User: What surface does this 81-residue minibinder cover on its target, an Rpn family recombination-promoting nuclease/putative transposase from the Klebsiella/Raoultella group?

Target: DDELRASHSDILYSLQTQAGEGYIYLLIEHQSSADRHMAFRLMRYAIAAMQRHLDKGHTQLPLVIPLLFYHGRVSPWPYPMCWLAGFADPDIARRIYGEDFPLINITSTP

Starting binder: ERIERDFPLDVSSADLERMAQTLYDRLALVGPDSLEIKPISDDVVRVRARQQGWAMIIRFIRDGDRLRDEFANGPDGELSQ

Here is the predicted structure of the unmutated complex.
């Protein structure tokens, strides 16, 4: 059953870039149904790779290139591959996550 | 570092070329000093990136009815293949 359910394989490959060490997150999906939130899943894994990079002591976030190679039961792929398209209002999501997060600094009191 | 992986996927030569070309196009965004894609045969396509004496190589390989990928990175002079 596990052999029939080995539906994906993922790996993080490292390389040097002009901005320092970067990564390729390569996901190969085999015999799977289409996940409507695949783009978010890729983004989640890219962020995890960014976090591990910082945990190694680097001070800047690395570039992480997610790629999906899909060989499964669905063709053509029916869902958007931009993660922001998964929100109910993608235009608002672009503003929330793409603009500065608000900061209200209340620590300085006489 | 070297990694080899194997998958039960029967892919075409055109699939290999599309996989390699997609990786190449995305790597071009990050701007390595050099970036190469080479169809070595109908069954093997190689992508190589070089930056400041460091190289990364990925080969996509059709091996019968299986797909393999091979990854290596390291100092450029040590990754001849």
């Amino acid at each position: 059953d596990d052999e029939l359910r080995a539906s994906h394989s993922d790996i993080l490959y490292s390389l040097q870039t002009q901005a320092g060490e970067g990564y390729i997150y390569l996901l190969i999906e085999h015999q799977s149904s289409a996940d409507r939130h695949m783009a978010f899943r890729l983004m989640r894994y890219a962020i995890a790779a960014m976090q591990r990079h910082l945990d190694k002591g680097h001070t800047q976030l690395p570039l992480v290139i997610p790629l999906l190679f899909y060989h499964g039961r669905v063709s053509p792929w029916p869902y958007p591959m931009c993660w922001l398209a998964g929100f109910a209002d993608p235009d608002i999501a672009r503003r929330i996550y793409g603009e500065d997060f608000p900061l209200i600094n209340i620590t300085s009191t006489p | 570092e070297r990694i080899e992986r194997d998958f039960p996927l029967d892919v075409s030569s055109a699939d290999l070329e599309r996989m390699a070309q997609t990786l190449y196009d995305r790597l071009a965004l990050v701007g390595p000093d050099s970036l190469e894609i080479k169809p070595i045969s109908d069954d093997v396509v190689r992508v190589r990136a070089r930056q400041q004496g460091w190289a990364m190589i990925i080969r996509f390989i059709r091996d019968g009815d299986r797909l393999r990928d091979e990854f290596a990175n390291g100092p450029d002079g040590e990754l001849s293949q």

Reply: It covers mainly beta strands, where the target's hydrophobic Ile11, Leu15, Ile24, Ile28, Leu67 and Phe69 are joined by Tyr13 and polar residues such as Ser9, Ser14 and Gln16. All structures and effects described here are computed, not measured.

User: The first step changes the binder by W54T. Trp54, in strand 4, lies against target Gln16. Does this disrupt association?

Reply: No, association is predicted to improve. Thr54 still touches Gln16, so a small polar side chain that suits strands may be enough here. This design becomes the incumbent, the best so far, on which changes build until another beats it.

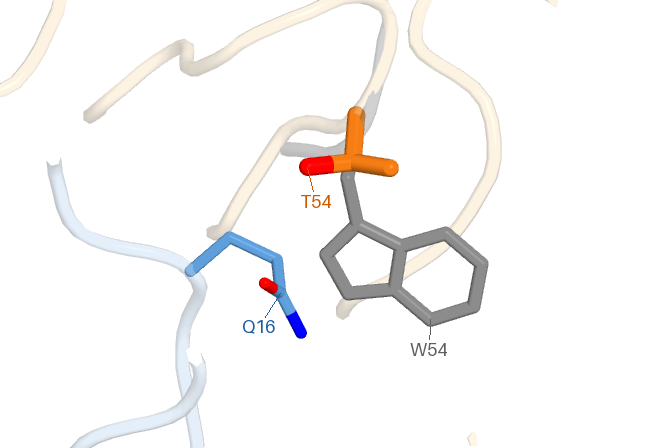
W54T beside target Gln16, with the old side chain gray, the new one orange and target residues blue. The close-ups each come from a single predicted structure, whose polar contacts are dashed; some don't hold up in repeat predictions, and the text doesn't count them.

User: Binder Ile3 touches target Ile11 and Tyr13, binder Gln51 meets target Gln16, Thr17 and Gln18, and binder Ile58 touches target Tyr13. Does I3Y/Q51S/I58F make association less stable?

Reply: Yes, the modelled association is far less stable. Tyr3 keeps its partners, Phe58 adds target Ile24, and Ser51 retains only Gln16, hydrogen bonding to its backbone. Elsewhere, hydrogen bonds to target Tyr13 and Ser14 disappear. The new rings may crowd Tyr13, but no single change can be blamed.

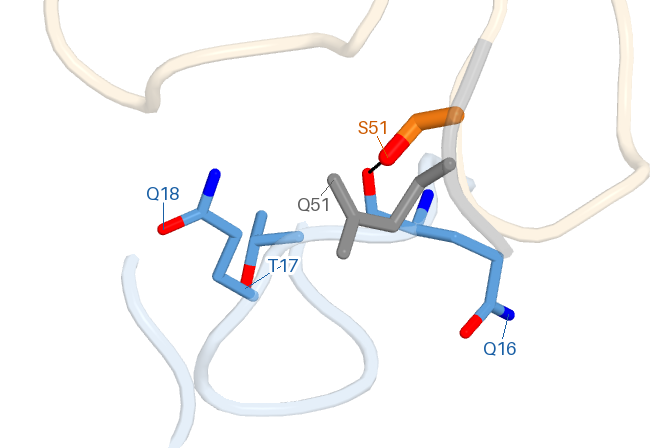
Q51S with target Gln16, Thr17 and Gln18.

User: In a binder loop, Pro8 grazes target His30, and Leu9 rests on target His30 and His71. Does P8R/L9Q/Q51L, which also replaces Gln51 again, improve binding, or is it a liability?

Reply: It is a severe predicted liability. The binder cannot be placed reliably, so there are no contacts to explain why.

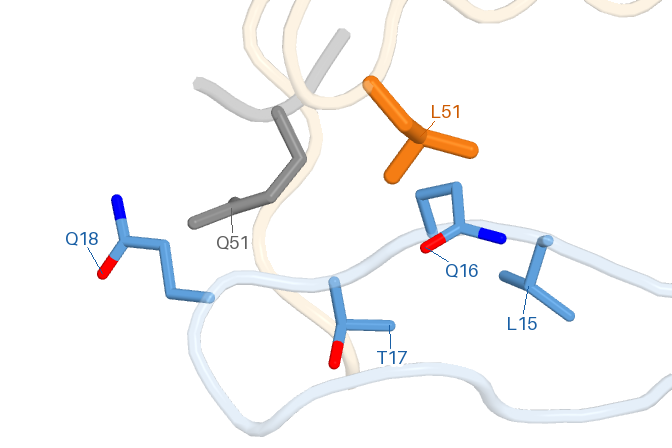
Q51L with target Leu15, Gln16, Thr17 and Gln18.

User: Leu27, in the binder's first helix, contacts target Ile24. Is L27F favourable?

Reply: No, it is predicted to be strongly unfavourable. Phe27 keeps Ile24 and adds target Leu15, while binder Ile3 loses target Tyr13. The ring may be too bulky for the binder to sit well.

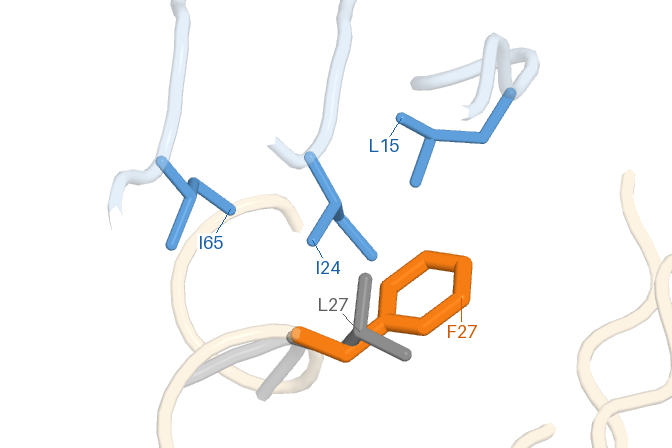
L27F among target Leu15, Ile24 and Ile65.

User: Binder Phe7 touches target Ser7, His8, Ser9, Ile28 and His30. Binder Leu9 meets target His30 and His71, and binder Met56 covers target Leu15. Does F7D/L9W/M56V outperform the incumbent?

Reply: No, it underperforms badly in the prediction. The binder shifts, and Asp7 makes no lasting contact, although Val56 keeps Leu15 and Trp9 reaches target Gln31, His71, Gly72 and Arg73. A charge may suit the Ile28 region poorly, but the effects are entangled.

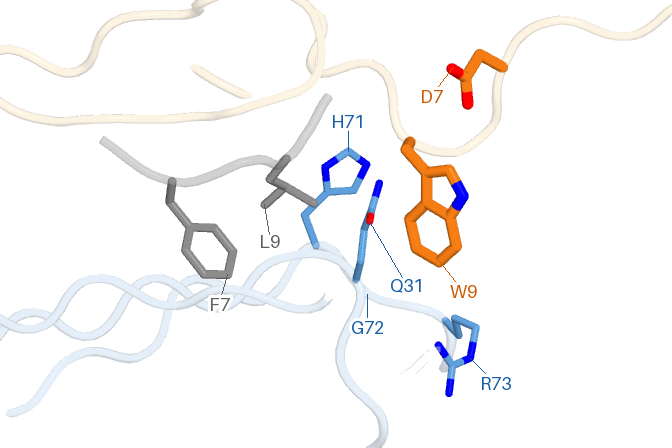
L9W and F7D, with the old binder overlaid on the new pose, and target Gln31, His71, Gly72 and Arg73.

User: Phe71, in binder strand 5, leans on target Tyr13. Does F71Y disrupt association?

Reply: No, it is expected to promote association and is carried forward. Tyr71 keeps Tyr13 and hydrogen bonds to both the backbone and side chain of target Ser14. These bonds from the added hydroxyl probably outweigh the one binder Asn73 loses to that serine.

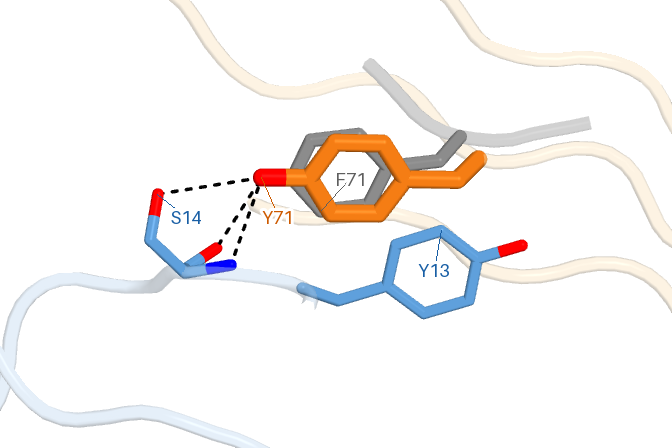
F71Y with target Tyr13 and Ser14.

User: Binder Phe7 now touches target Ser9 and Ile28, binder Leu9 touches target His30 and His71, and binder Asp69 hydrogen bonds to target Tyr13. Does F7L/L9I/D69E destabilize the complex?

Reply: No, predicted stability rises, and all three changes join the incumbent. Leu7 and Ile9 keep those partners, while the longer Glu69 both bonds to Tyr13 and rests against it. Binder Pro8 gains a backbone hydrogen bond with target His30, and binder Phe60 reaches target Leu26. Together, these conservative changes seem to refine the fit.

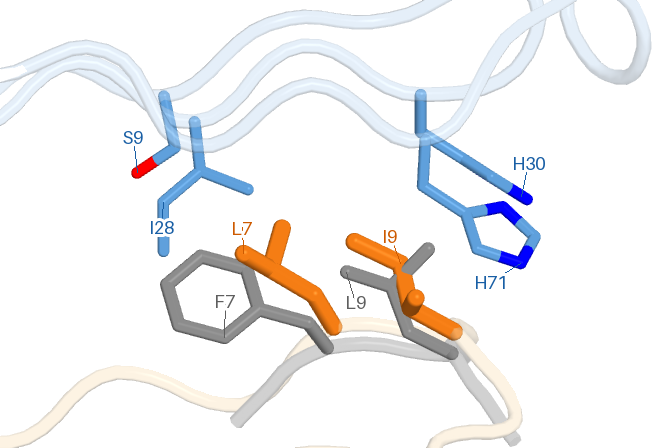
L9I and F7L with target Ser9, Ile28, His30 and His71.

User: Phe60, in binder strand 4, sits against target Leu26 and Phe69. Is F60V an improvement or a liability?

Reply: It is a predicted liability. Val60 has no consistent target contact, probably being too short to reach this hydrophobic pair.

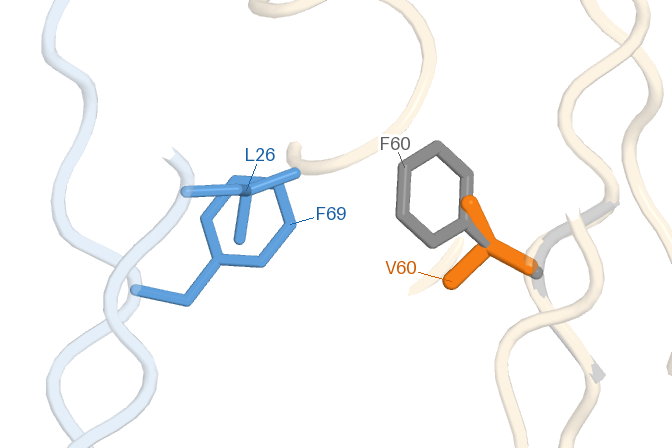
F60V with target Leu26 and Phe69.

User: Binder Gln51 lies along target Gln16 to Gln18, binder Tyr71 engages target Tyr13 and Ser14, and Gly77, in a binder loop, has no regular partner. Is Q51M/Y71F/G77D favourable?

Reply: No, it is computed to be very unfavourable. Met51 keeps the same neighbours and Asp77 stays unengaged, while Phe71 loses the Ser14 bonds. That loss plausibly contributes, though this step cannot separate the changes.

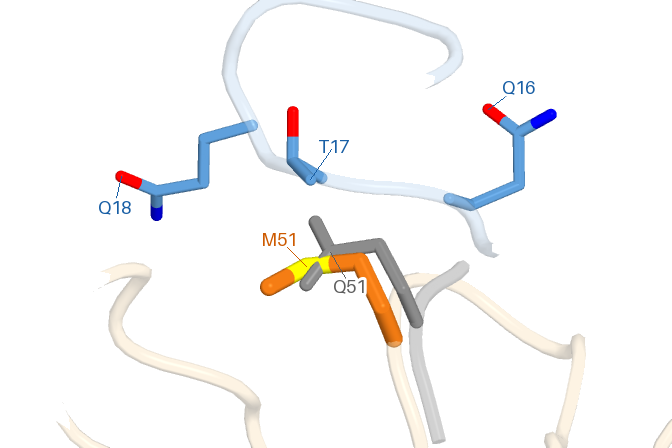
Q51M beside target Gln16, Thr17 and Gln18.

User: Does Y71M, replacing the tyrosine that holds target Tyr13 and Ser14, outperform the incumbent?

Reply: No, it is predicted to underperform. Met71 still touches Tyr13, but the Ser14 bonds are gone, which is the likely cost.

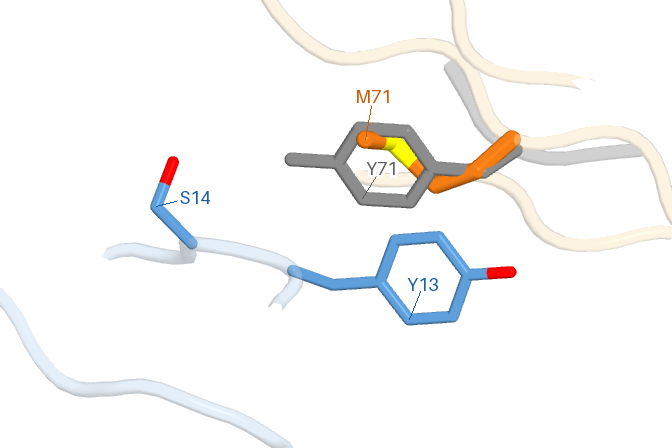
Y71M with target Tyr13 and Ser14.

User: Does Y71F alone, removing just the hydroxyl that meets target Ser14, disrupt association?

Reply: Yes, modelled association weakens. Phe71 keeps Tyr13 without bonding to Ser14, which points to the hydroxyl's value. The drop is smaller than with Q51M/Y71F/G77D, suggesting that one or both of those other changes also hurt.

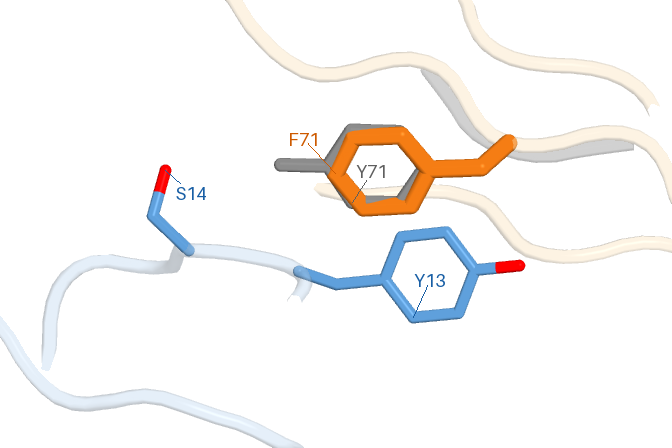
Y71F beside target Tyr13 and Ser14.

User: Met56, in binder strand 4, covers target Leu15. Does M56G make association less stable?

Reply: Yes, much less stable in the prediction. Gly56 loses the contact, presumably leaving a gap, and its flexibility may also weaken the strand.

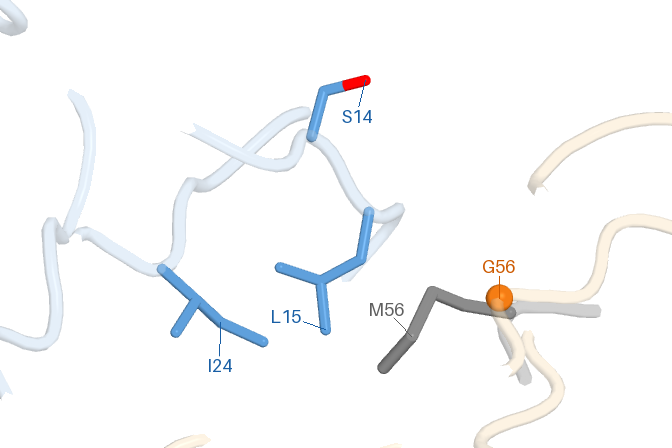
M56G with target Ser14, Leu15 and Ile24.

User: Does Y71A, removing the ring beside target Tyr13 and Ser14, help or hinder binding?

Reply: It greatly hinders predicted binding. Ala71 still touches Tyr13 but makes no Ser14 bonds. Since phenylalanine costs less, the ring's broad surface probably matters too.

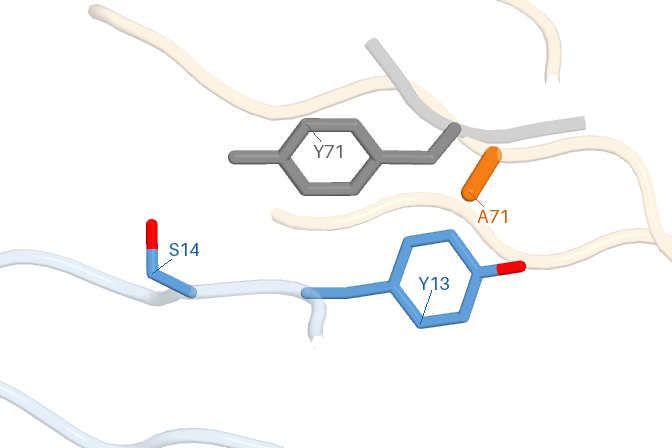
Y71A with target Tyr13 and Ser14.

User: Binder Arg2 has no persistent contact, binder Gly31 brushes target Gln18, and binder Gln51 lines target Gln16 to Gln18. Is R2H/G31E/Q51M favourable?

Reply: No, it is expected to be highly unfavourable. The binder sits differently, with His2 hydrogen bonding to target Asp10 and both Glu31 and Met51 disengaged. Losing the hold near Gln18 may matter, but the cause is not isolated.

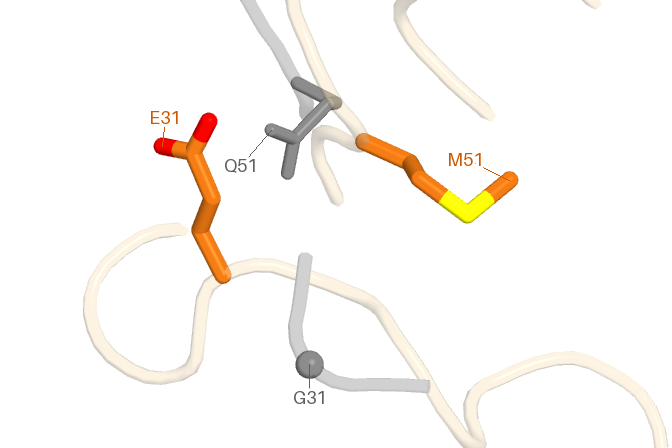
Q51M and G31E, with the old binder overlaid on the new pose and no target residue near enough to draw.

User: Binder Met19 touches target Phe69, binder Gly31 skims target Gln18, and binder Glu69 bonds to target Tyr13. Does M19V/G31Y/E69Y outperform the incumbent?

Reply: No, its predicted binding falls far short. No trustworthy arrangement emerges, so contacts offer no explanation. Both steps replacing Gly31 fare badly, though each includes other changes.

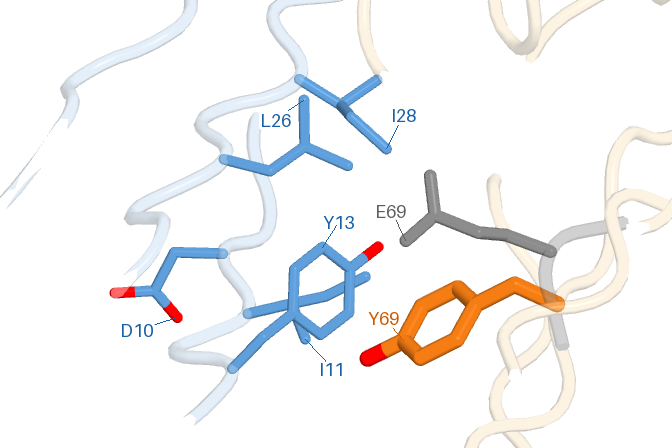
E69Y with target Asp10, Ile11, Tyr13, Leu26 and Ile28.

User: Back at binder Tyr71, against target Tyr13 and Ser14, does Y71L disrupt association?

Reply: Yes, the predicted disruption is large. Leu71 touches target Ile11 and Tyr13 without bonding to Ser14, and binder Arg5 loses its hydrogen bonds to target Ser9 and Leu26. The branched side chain may disturb its surroundings, which could explain why it costs more than methionine.

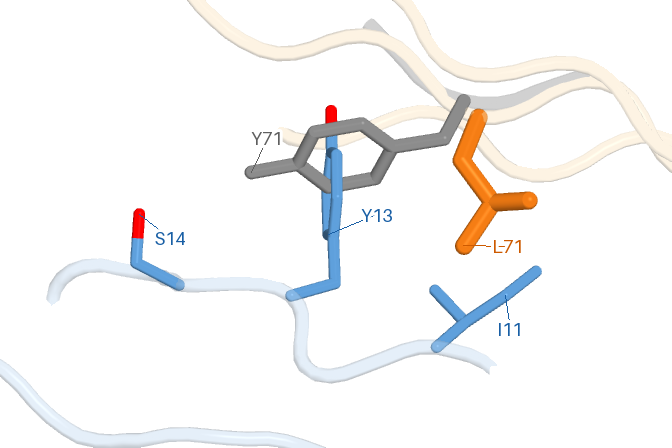
Y71L with target Ile11, Tyr13 and Ser14.

User: Does F60N, replacing the ring against target Leu26 and Phe69, make association less stable?

Reply: Yes, computed stability falls. Like valine, Asn60 fails to maintain contact. One is nonpolar and the other polar, so lost reach is the likely common cause.

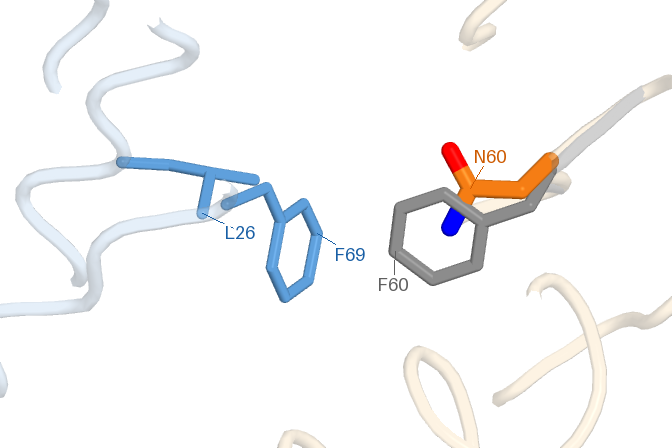
F60N with target Leu26 and Phe69.

User: Arg5, in binder strand 1, hydrogen bonds to the target's Ser9 side chain and Ser9 and Leu26 backbones, and lies across target Ile11 and Ile28. Does R5K improve binding, or is it a liability?

Reply: It is a major predicted liability. Lys5 keeps only the Ile11 contact. Positive charge alone seems insufficient, as lysine lacks arginine's flat guanidinium group with its widely spread hydrogen bond donors.

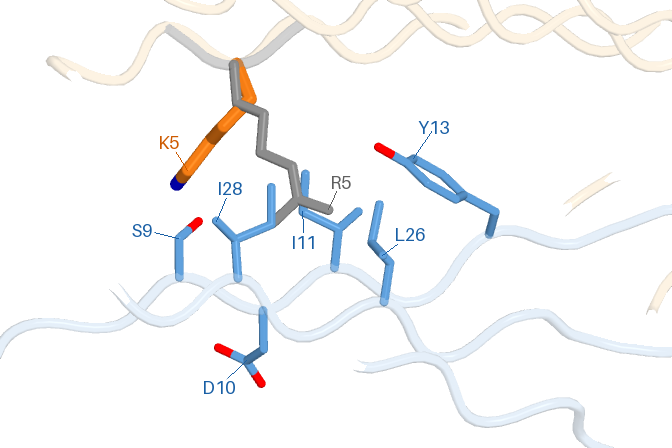
R5K among target Ser9, Ile11, Leu26 and Ile28.

User: Leu23, in the binder's first helix, nestles against target Ile24 and Leu67. Is L23Y favourable?

Reply: No, it is modelled as strongly unfavourable. Tyr23 meets target Leu26, Ile28 and Leu67, but the binder shifts, and its Leu27, Val30 and Glu69 lose packing against target Ile24, Leu63 and Tyr13, respectively. As with L27F, a ring may be too large here.

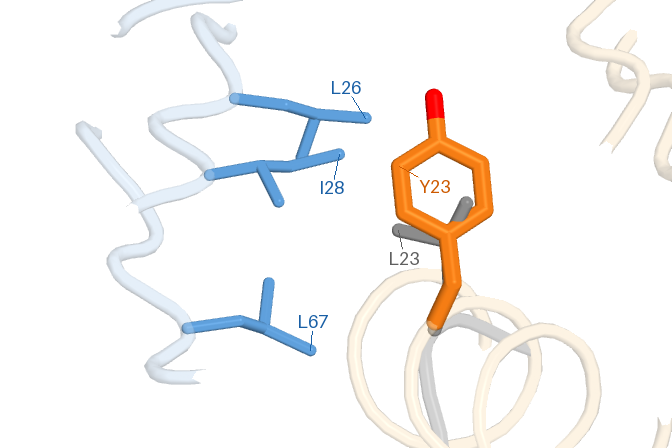
L23Y, with the old binder overlaid on the new pose, and target Leu26, Ile28 and Leu67.

User: Which design is best overall?

Reply: The incumbent carrying F7L/L9I/W54T/D69E/F71Y. Its interface is confidently modelled, and its predicted binding is far better than at the start.

Final binder: ERIERDLPIDVSSADLERMAQTLYDRLALVGPDSLEIKPISDDVVRVRARQQGTAMIIRFIRDGDRLREEYANGPDGELSQ

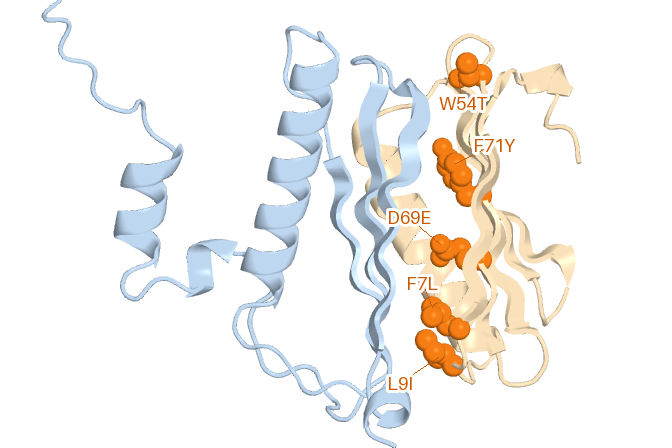
The final complex, with the target pale blue, the binder pale orange and side chains that differ from the start as orange spheres.

User: What does this target want from a binder?

Reply: The predictions favour snug hydrophobic packing combined with specific hydrogen bonds. They prefer arginine at binder position 5, bonding to target Ser9 and Leu26, and tyrosine at 71, resting on target Tyr13 and bonding to Ser14. Positions 56 and 60 appear to need hydrophobic reach, supplied by methionine over target Leu15 and phenylalanine over target Leu26 and Phe69. Threonine suits 54, while binder Leu7, Ile9 and Glu69 are supported as a group.

The predictions argue against aromatic replacements for the leucines at 23 and 27, short side chains at 56 and 60, lysine at 5, and losing the hydroxyl or ring at 71. They also lean toward keeping binder Gly31 and Gln51, although that evidence comes only from combined changes.